Side-chain edits in a minibinder against adenosylmethionine decarboxylase

The surface covered by this binder combined a loop of aromatic, proline and isoleucine side chains with two helical patches rich in charged and polar residues. It belongs to an adenosylmethionine decarboxylase from a viral metagenome. Everything said here about structures and binding comes from computational prediction, and none of it was measured.

Target sequence: MFNNYESAGKHMVCDLKCIKNRELLNNCHLLKNMMKDICKKYDFQILNEVEHQFHPIGCTIIFLLAESHMSIHTFPEKQYISFDIYTCRQYNDNSVYTEIYNHIINRLDASEENSSVNIIERFF

Starting binder, 80 residues: NNKLTPEEALAIMQEFLDAIEAEYAASGGKSEKADEAIWDQRLFITRFKKLLADGKMTDEIVARAMRIGQYLYDEVIVNQ

Backbone model:
Amino acid sequence: MFNNYESAGKHMVCDLKCIKNRELLNNCHLLKNMMKDICKKYDFQILNEVEHQFHPIGCTIIFLLAESHMSIHTFPEKQYISFDIYTCRQYNDNSVYTEIYNHIINRLDASEENSSVNIIERFF
Amino acid sequence: NNKLTPEEALAIMQEFLDAIEAEYAASGGKSEKADEAIWDQRLFITRFKKLLADGKMTDEIVARAMRIGQYLYDEVIVNQ
Repeated sequence: MFNNYESAGKHMVCDLKCIKNRELLNNCHLLKNMMKDICKKYDFQILNEVEHQFHPIGCTIIFLLAESHMSIHTFPEKQYISFDIYTCRQYNDNSVYTEIYNHIINRLDASEENSSVNIIERFF
Repeated sequence: NNKLTPEEALAIMQEFLDAIEAEYAASGGKSEKADEAIWDQRLFITRFKKLLADGKMTDEIVARAMRIGQYLYDEVIVNQ
């Protein structure tokens, strides 16, 4: 039996490019707070967090969510962040994901022209 | 291969910054790549100095600092 039309949620992947907010880009603590603010706004429950500060620059933050995960990987020397979130939530449209993407773009002062977002529906 | 001491690495990091700053000046302050690299390399040197002063330097940090510094140098000076 296969369930090609039974949704298992959505996975948003973002390439955030030409980031101008260098202080946020280089501050793992501020980035973690940004991720926590997103979780609070959309009621994503954080079950666990892992983070690693690379030296002299770069960090990775991964949140285990009750309903999947959220992660960030920074490459400050490339003015670039890789962000992704997967939730098993059933939303009627993509607005939650596009709102999250737009929020991150605005916080980082990233280039909308050069950045990209893809929202991938997952299926049982 | 002989490992760089942290002091040798710091000197090289400064040489990279000096070259990037010279490129920025030569562009009349127009090189966005050089401007961004200057900001990053200055922060990077500051953090490296603090780790050295605190006795927290490791071979892994020195190697990573060299790779990132070389990348910034190459992007501004070599890969124009």

From the binder's second helix, E36, W39 and L43 lay against target R22, E23 and N26, while R47 and L51 reached the loop around target P56. The third helix covered that loop with I61, R64, A65 and I68, and set Y71 against target E77 and K78. Each mutant was made from, and compared with, the best design so far, called the parent. Edited positions always belong to the binder.

The first mutant, R to K at position 64 with I to M at position 68, was predicted to impair binding severely. R64 had hydrogen-bonded to the backbone of target H55 and I57, and I68 had rested on target P56, I57 and E77. The model could not place the mutant reliably, and the two effects could not be separated.

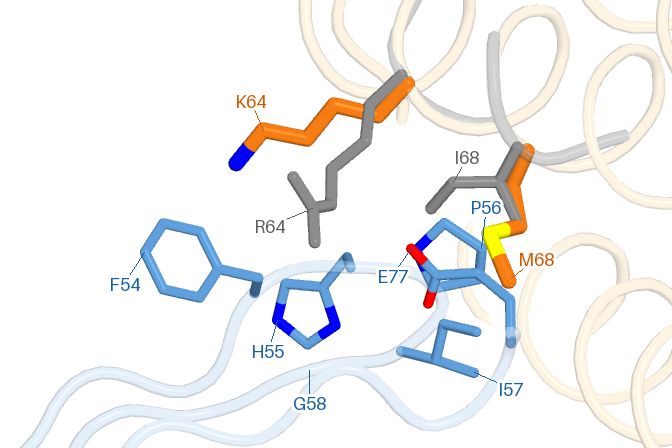
R to K at 64 and I to M at 68, overlaid on the parent's pose, with old side chains gray, new ones orange, and target F54 to G58 and E77 blue. Here and below, any dashes link polar atoms that lie close in one sampled model; the text follows the consensus of the predictions, so the two can differ.

A to I at position 65 made the design far less likely to bind, by the model. The alanine had sat directly against target P56. No dependable pose emerged with isoleucine, which suggests there was too little room for a branched side chain.

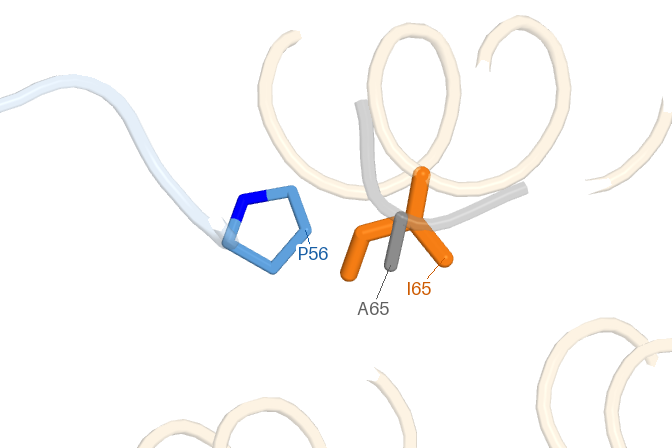
A to I at 65, beside target P56.

With R to F at position 64, predicted binding fell sharply and the binder's placement became uncertain. Phenylalanine might replace the arginine's packing against target F54 and P56, but its ring cannot donate the same hydrogen bonds to the loop backbone, a plausible reason for the loss.

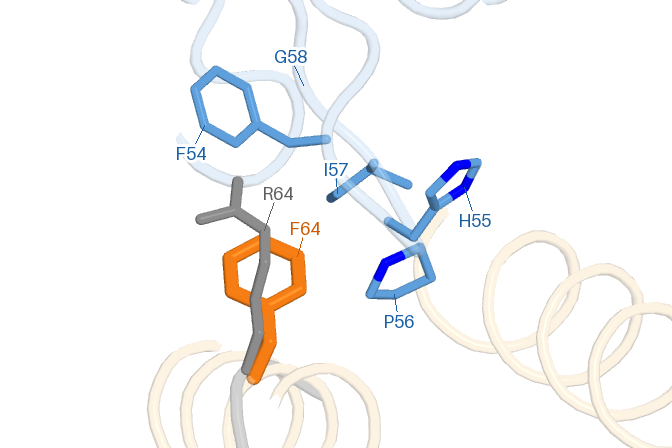
R to F at 64, overlaid on the parent's pose near target F54 to G58.

Pairing E to P at position 32 with L to F at position 72 was predicted to impair binding. E32 had made no lasting contact and L72 had only grazed target E77, so the contacts explain little, and the mutant had no reliable pose. Proline may have disturbed the second helix, or phenylalanine may have crowded the interface.

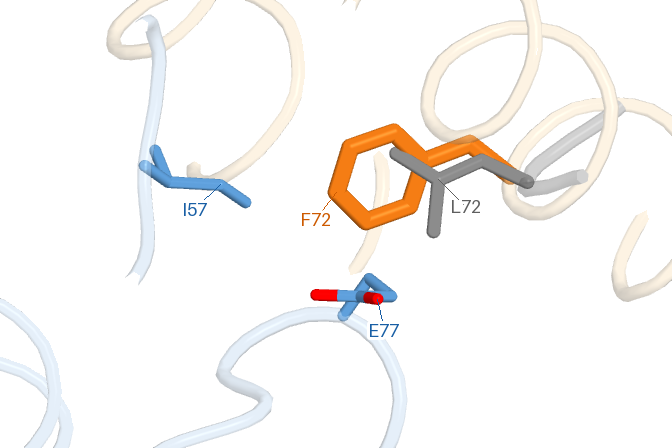
L to F at 72, with target I57 and E77.

E to D at position 36 together with F to L at position 44 was predicted to improve binding greatly. Where glutamate had simply leaned on target R22, the shorter aspartate formed a salt bridge with it. Leucine packed against target P56, which phenylalanine had hardly reached. Elsewhere, binder D40 gained a hydrogen bond to target Q79, and binder L43 and L51 gained contact with target I57 and P56, respectively. The helix apparently seated better, though neither edit can be credited alone. Both were carried forward in the new parent.

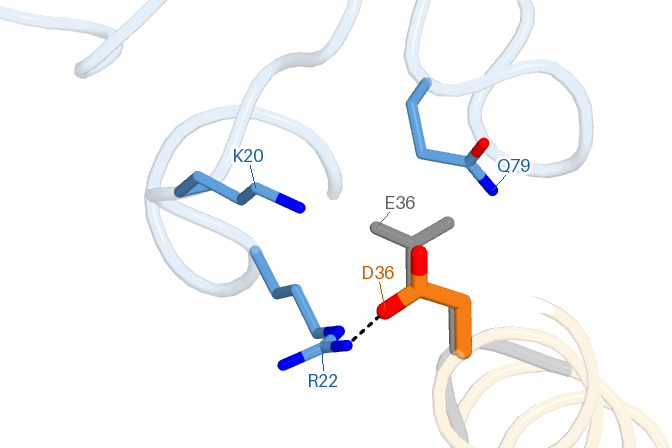
E to D at 36, with target K20, R22 and Q79.

The mutant with W to Y at position 39 and R to W at position 47 was much less likely to bind, by the model. W39 had covered target R22, while R47 had hydrogen-bonded to the backbone of target N26 and P56. A rigid indole probably could not reproduce that bridge, but without a trustworthy pose, either edit could have been responsible.

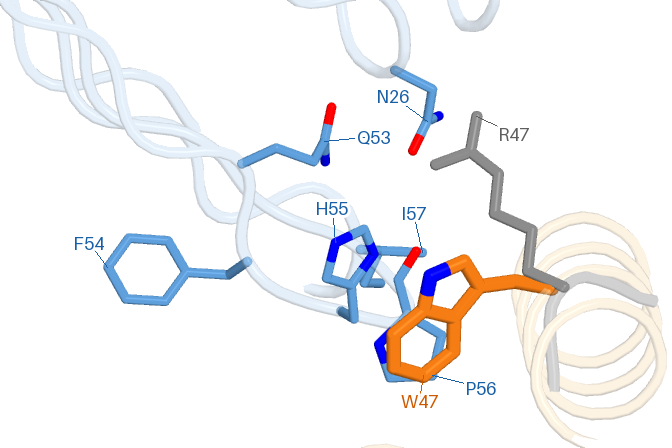
R to W at 47, overlaid on the parent's pose near target N26 and Q53 to I57.

Combining I to N at position 68 with Y to Q at position 71 badly impaired predicted binding. I68 had contacted target I57 and E77, and Y71 had lain along target E77 and K78. The model found no convincing arrangement for the mutant. Even charged residues offer nonpolar carbon stems to pack against, and two polar amides would probably cover these poorly.

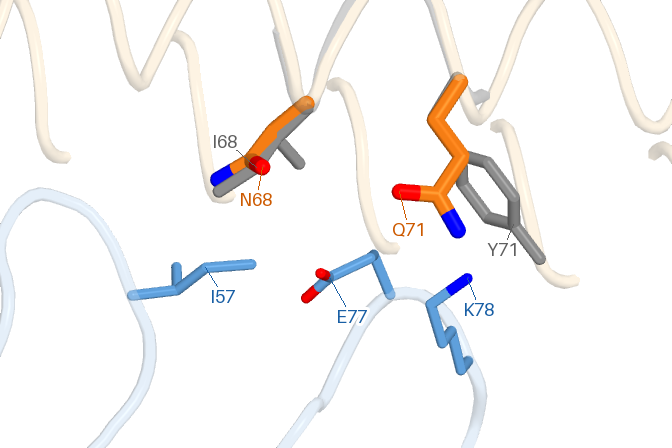
I to N at 68 and Y to Q at 71, overlaid on the parent's pose near target I57, E77 and K78.

R to N at position 47 left the design less likely to bind, by the model. Asparagine kept both the packing and the backbone hydrogen bond at target P56, but lost the bond to target N26. Arginine's advantage therefore seemed to be its reach, which tied two separate stretches of the target to one side chain.

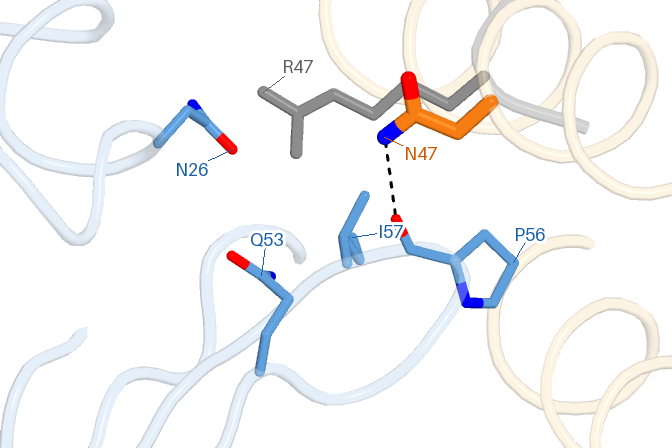
R to N at 47, with target N26, Q53, P56 and I57.

E to D at position 32 left predicted binding essentially unchanged. Glutamate had only brushed target K20, and aspartate made no consistent contact, so there was apparently little to lose. The parent kept E32.

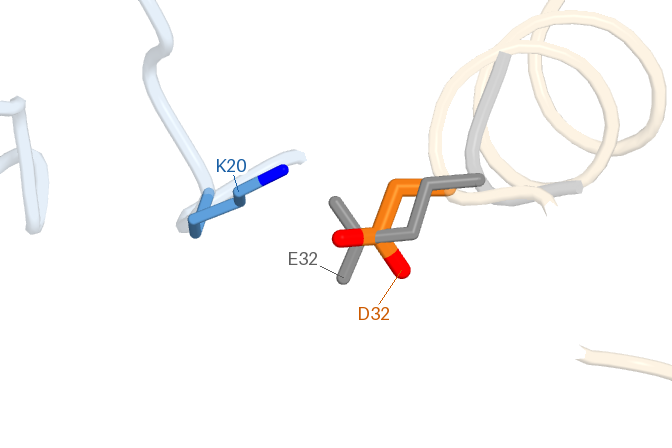
E to D at 32, near target K20.

A large loss of binding was predicted for I to W at position 68. Isoleucine had fitted against target I57 and E77, whereas the tryptophan mutant could not be positioned with confidence. As a single edit, it suggested that hydrophobicity was not enough here and that size and shape also mattered.

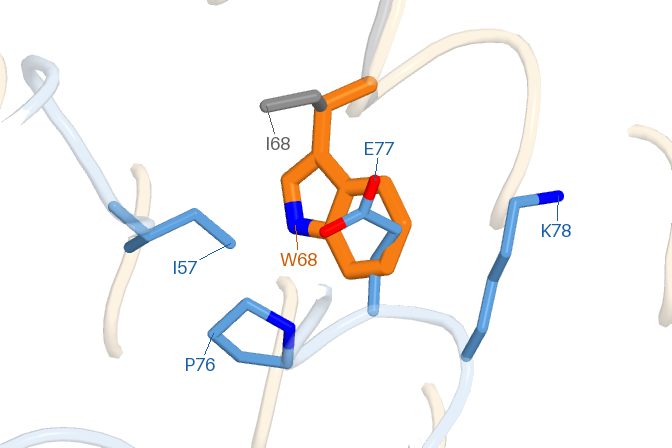
I to W at 68, overlaid on the parent's pose near target I57 and P76 to K78.

I to Y at position 68 plus Y to T at position 71 made binding far less likely, by the model. No reliable pose remained to show the fate of their packing against target I57, E77 and K78. A ring at 68 may again have been too bulky, and threonine may have been too short to replace Y71.

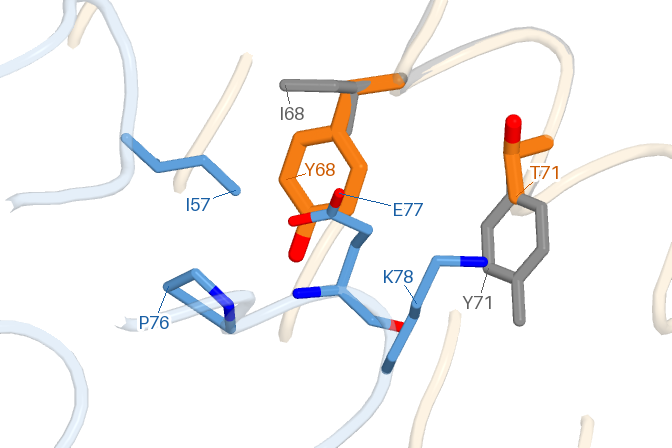
I to Y at 68 and Y to T at 71, overlaid on the parent's pose near target I57 and P76 to K78.

D to E at position 40 was predicted to improve binding. With one more methylene, the side chain traded its hydrogen bond to target Q79 for one to target N26, and also packed against target P76. Binder E32 and D35 gained salt bridges to target K20 and R22, respectively, and binder D36 now touched target Q79. The longer acid seemed better suited to spanning the two helical patches, and this mutant became the parent.

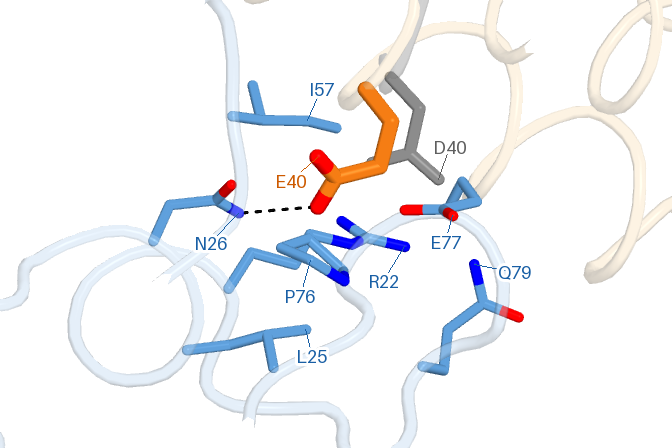
D to E at 40, among target residues including N26, P76 and Q79.

After W to D at position 39, the design was far less likely to bind, by the model. Tryptophan had packed against target R22 and N26. Aspartate kept only R22, adding a salt bridge to it, while binder D35 lost its own bridge to that arginine. Binder L43 also lost contact with target I57, although binder E40 gained it. Another charge near R22 was apparently a poor exchange for a broad aromatic face.

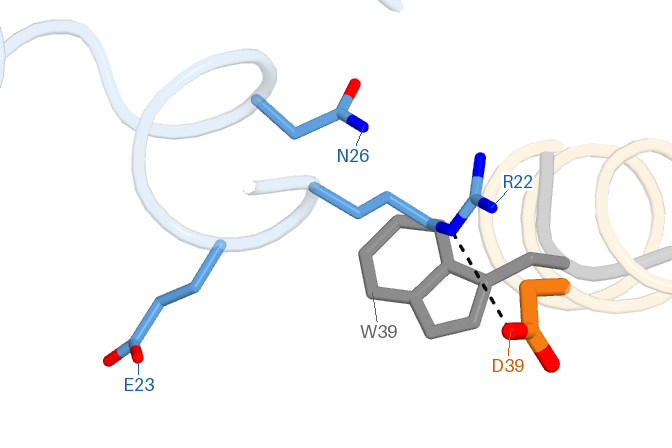
W to D at 39, with target R22, E23 and N26.

R to M at position 64 was predicted to impair binding heavily. In this parent, arginine lay against target F54 and hydrogen-bonded to the backbone of target I57. Methionine, long and flexible but with no side-chain donor, gave no credible pose. Along with the phenylalanine and the paired lysine mutants, this pointed to a need for the guanidinium group.

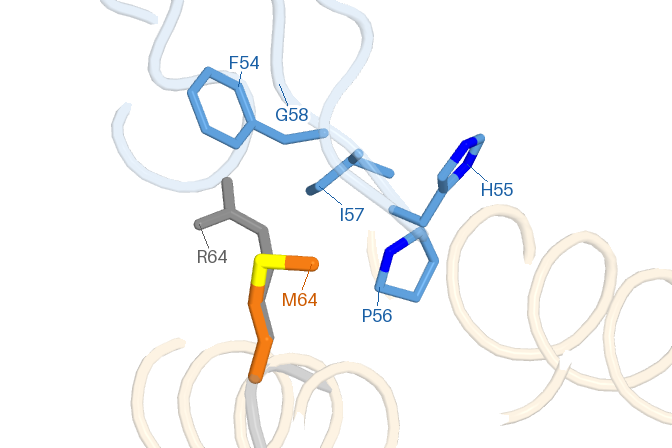
R to M at 64, overlaid on the parent's pose near target F54 to G58.

E to I at position 40 with K to E at position 56 caused a steep drop in predicted binding. Isoleucine packed against target P76 and E77 but gave up the hydrogen bond to target N26. Binder position 56, in a loop, made no stable target contact in either form. The lost polar contact is the more obvious suspect, though an indirect effect of the charge reversal cannot be excluded.

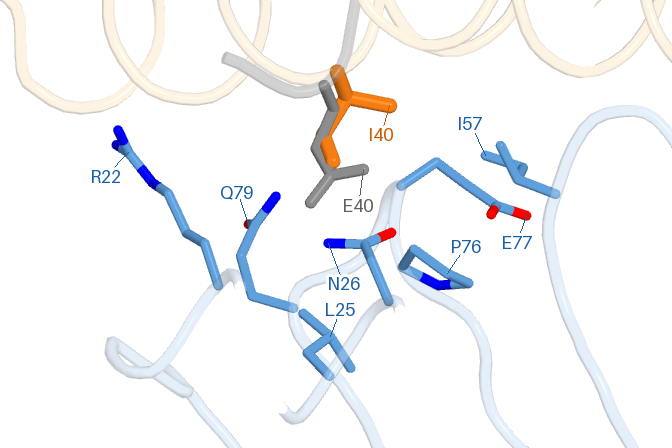
E to I at 40, among target residues including N26, P76 and E77.

The combination of I to H at position 61 and Y to E at position 71 was less likely to bind, by the model. Histidine retained the isoleucine's contact with target H55 but not with P56. Glutamate formed a salt bridge with target K78, yet sat close to the like-charged target E77. A neutral tyrosine probably suited that mixed pair better, although the edits were not tested separately.

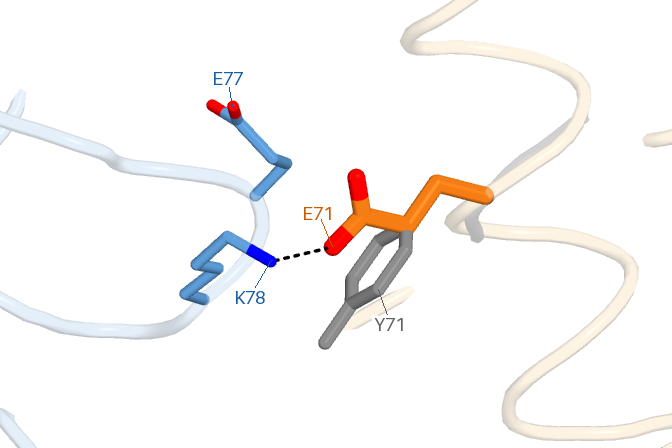
Y to E at 71, beside target E77 and K78.

The best design overall carried E to D at position 36, D to E at position 40 and F to L at position 44. It had a confidently modelled interface and was predicted to bind far better than the start.

Final sequence: NNKLTPEEALAIMQEFLDAIEAEYAASGGKSEKADDAIWEQRLLITRFKKLLADGKMTDEIVARAMRIGQYLYDEVIVNQ

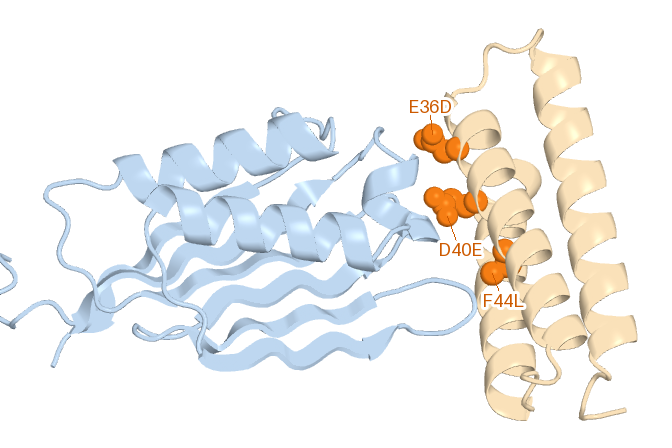
The final complex, with the target pale blue, the binder pale orange and the side chains that differ from the start as orange spheres.

Against this target, the predictions favor close nonpolar packing around the loop at target H55, P56 and I57, supplied by binder L43, L44, L51, I61 and I68, with a small alanine at 65. They also favor arginines at binder positions 47 and 64 to hydrogen-bond to the target backbone. Near target K20, R22 and N26, they favor tryptophan at binder position 39 and acids of suitable length, glutamate at 40 and aspartate at 36, although the latter was only tested alongside L44. Binder Y71 appears to suit target E77 and K78, on the evidence of paired edits. The predictions argue against extra bulk at 65 or 68, replacing either arginine, removing the polar group at 40, or giving up aromatic packing just to add a salt bridge.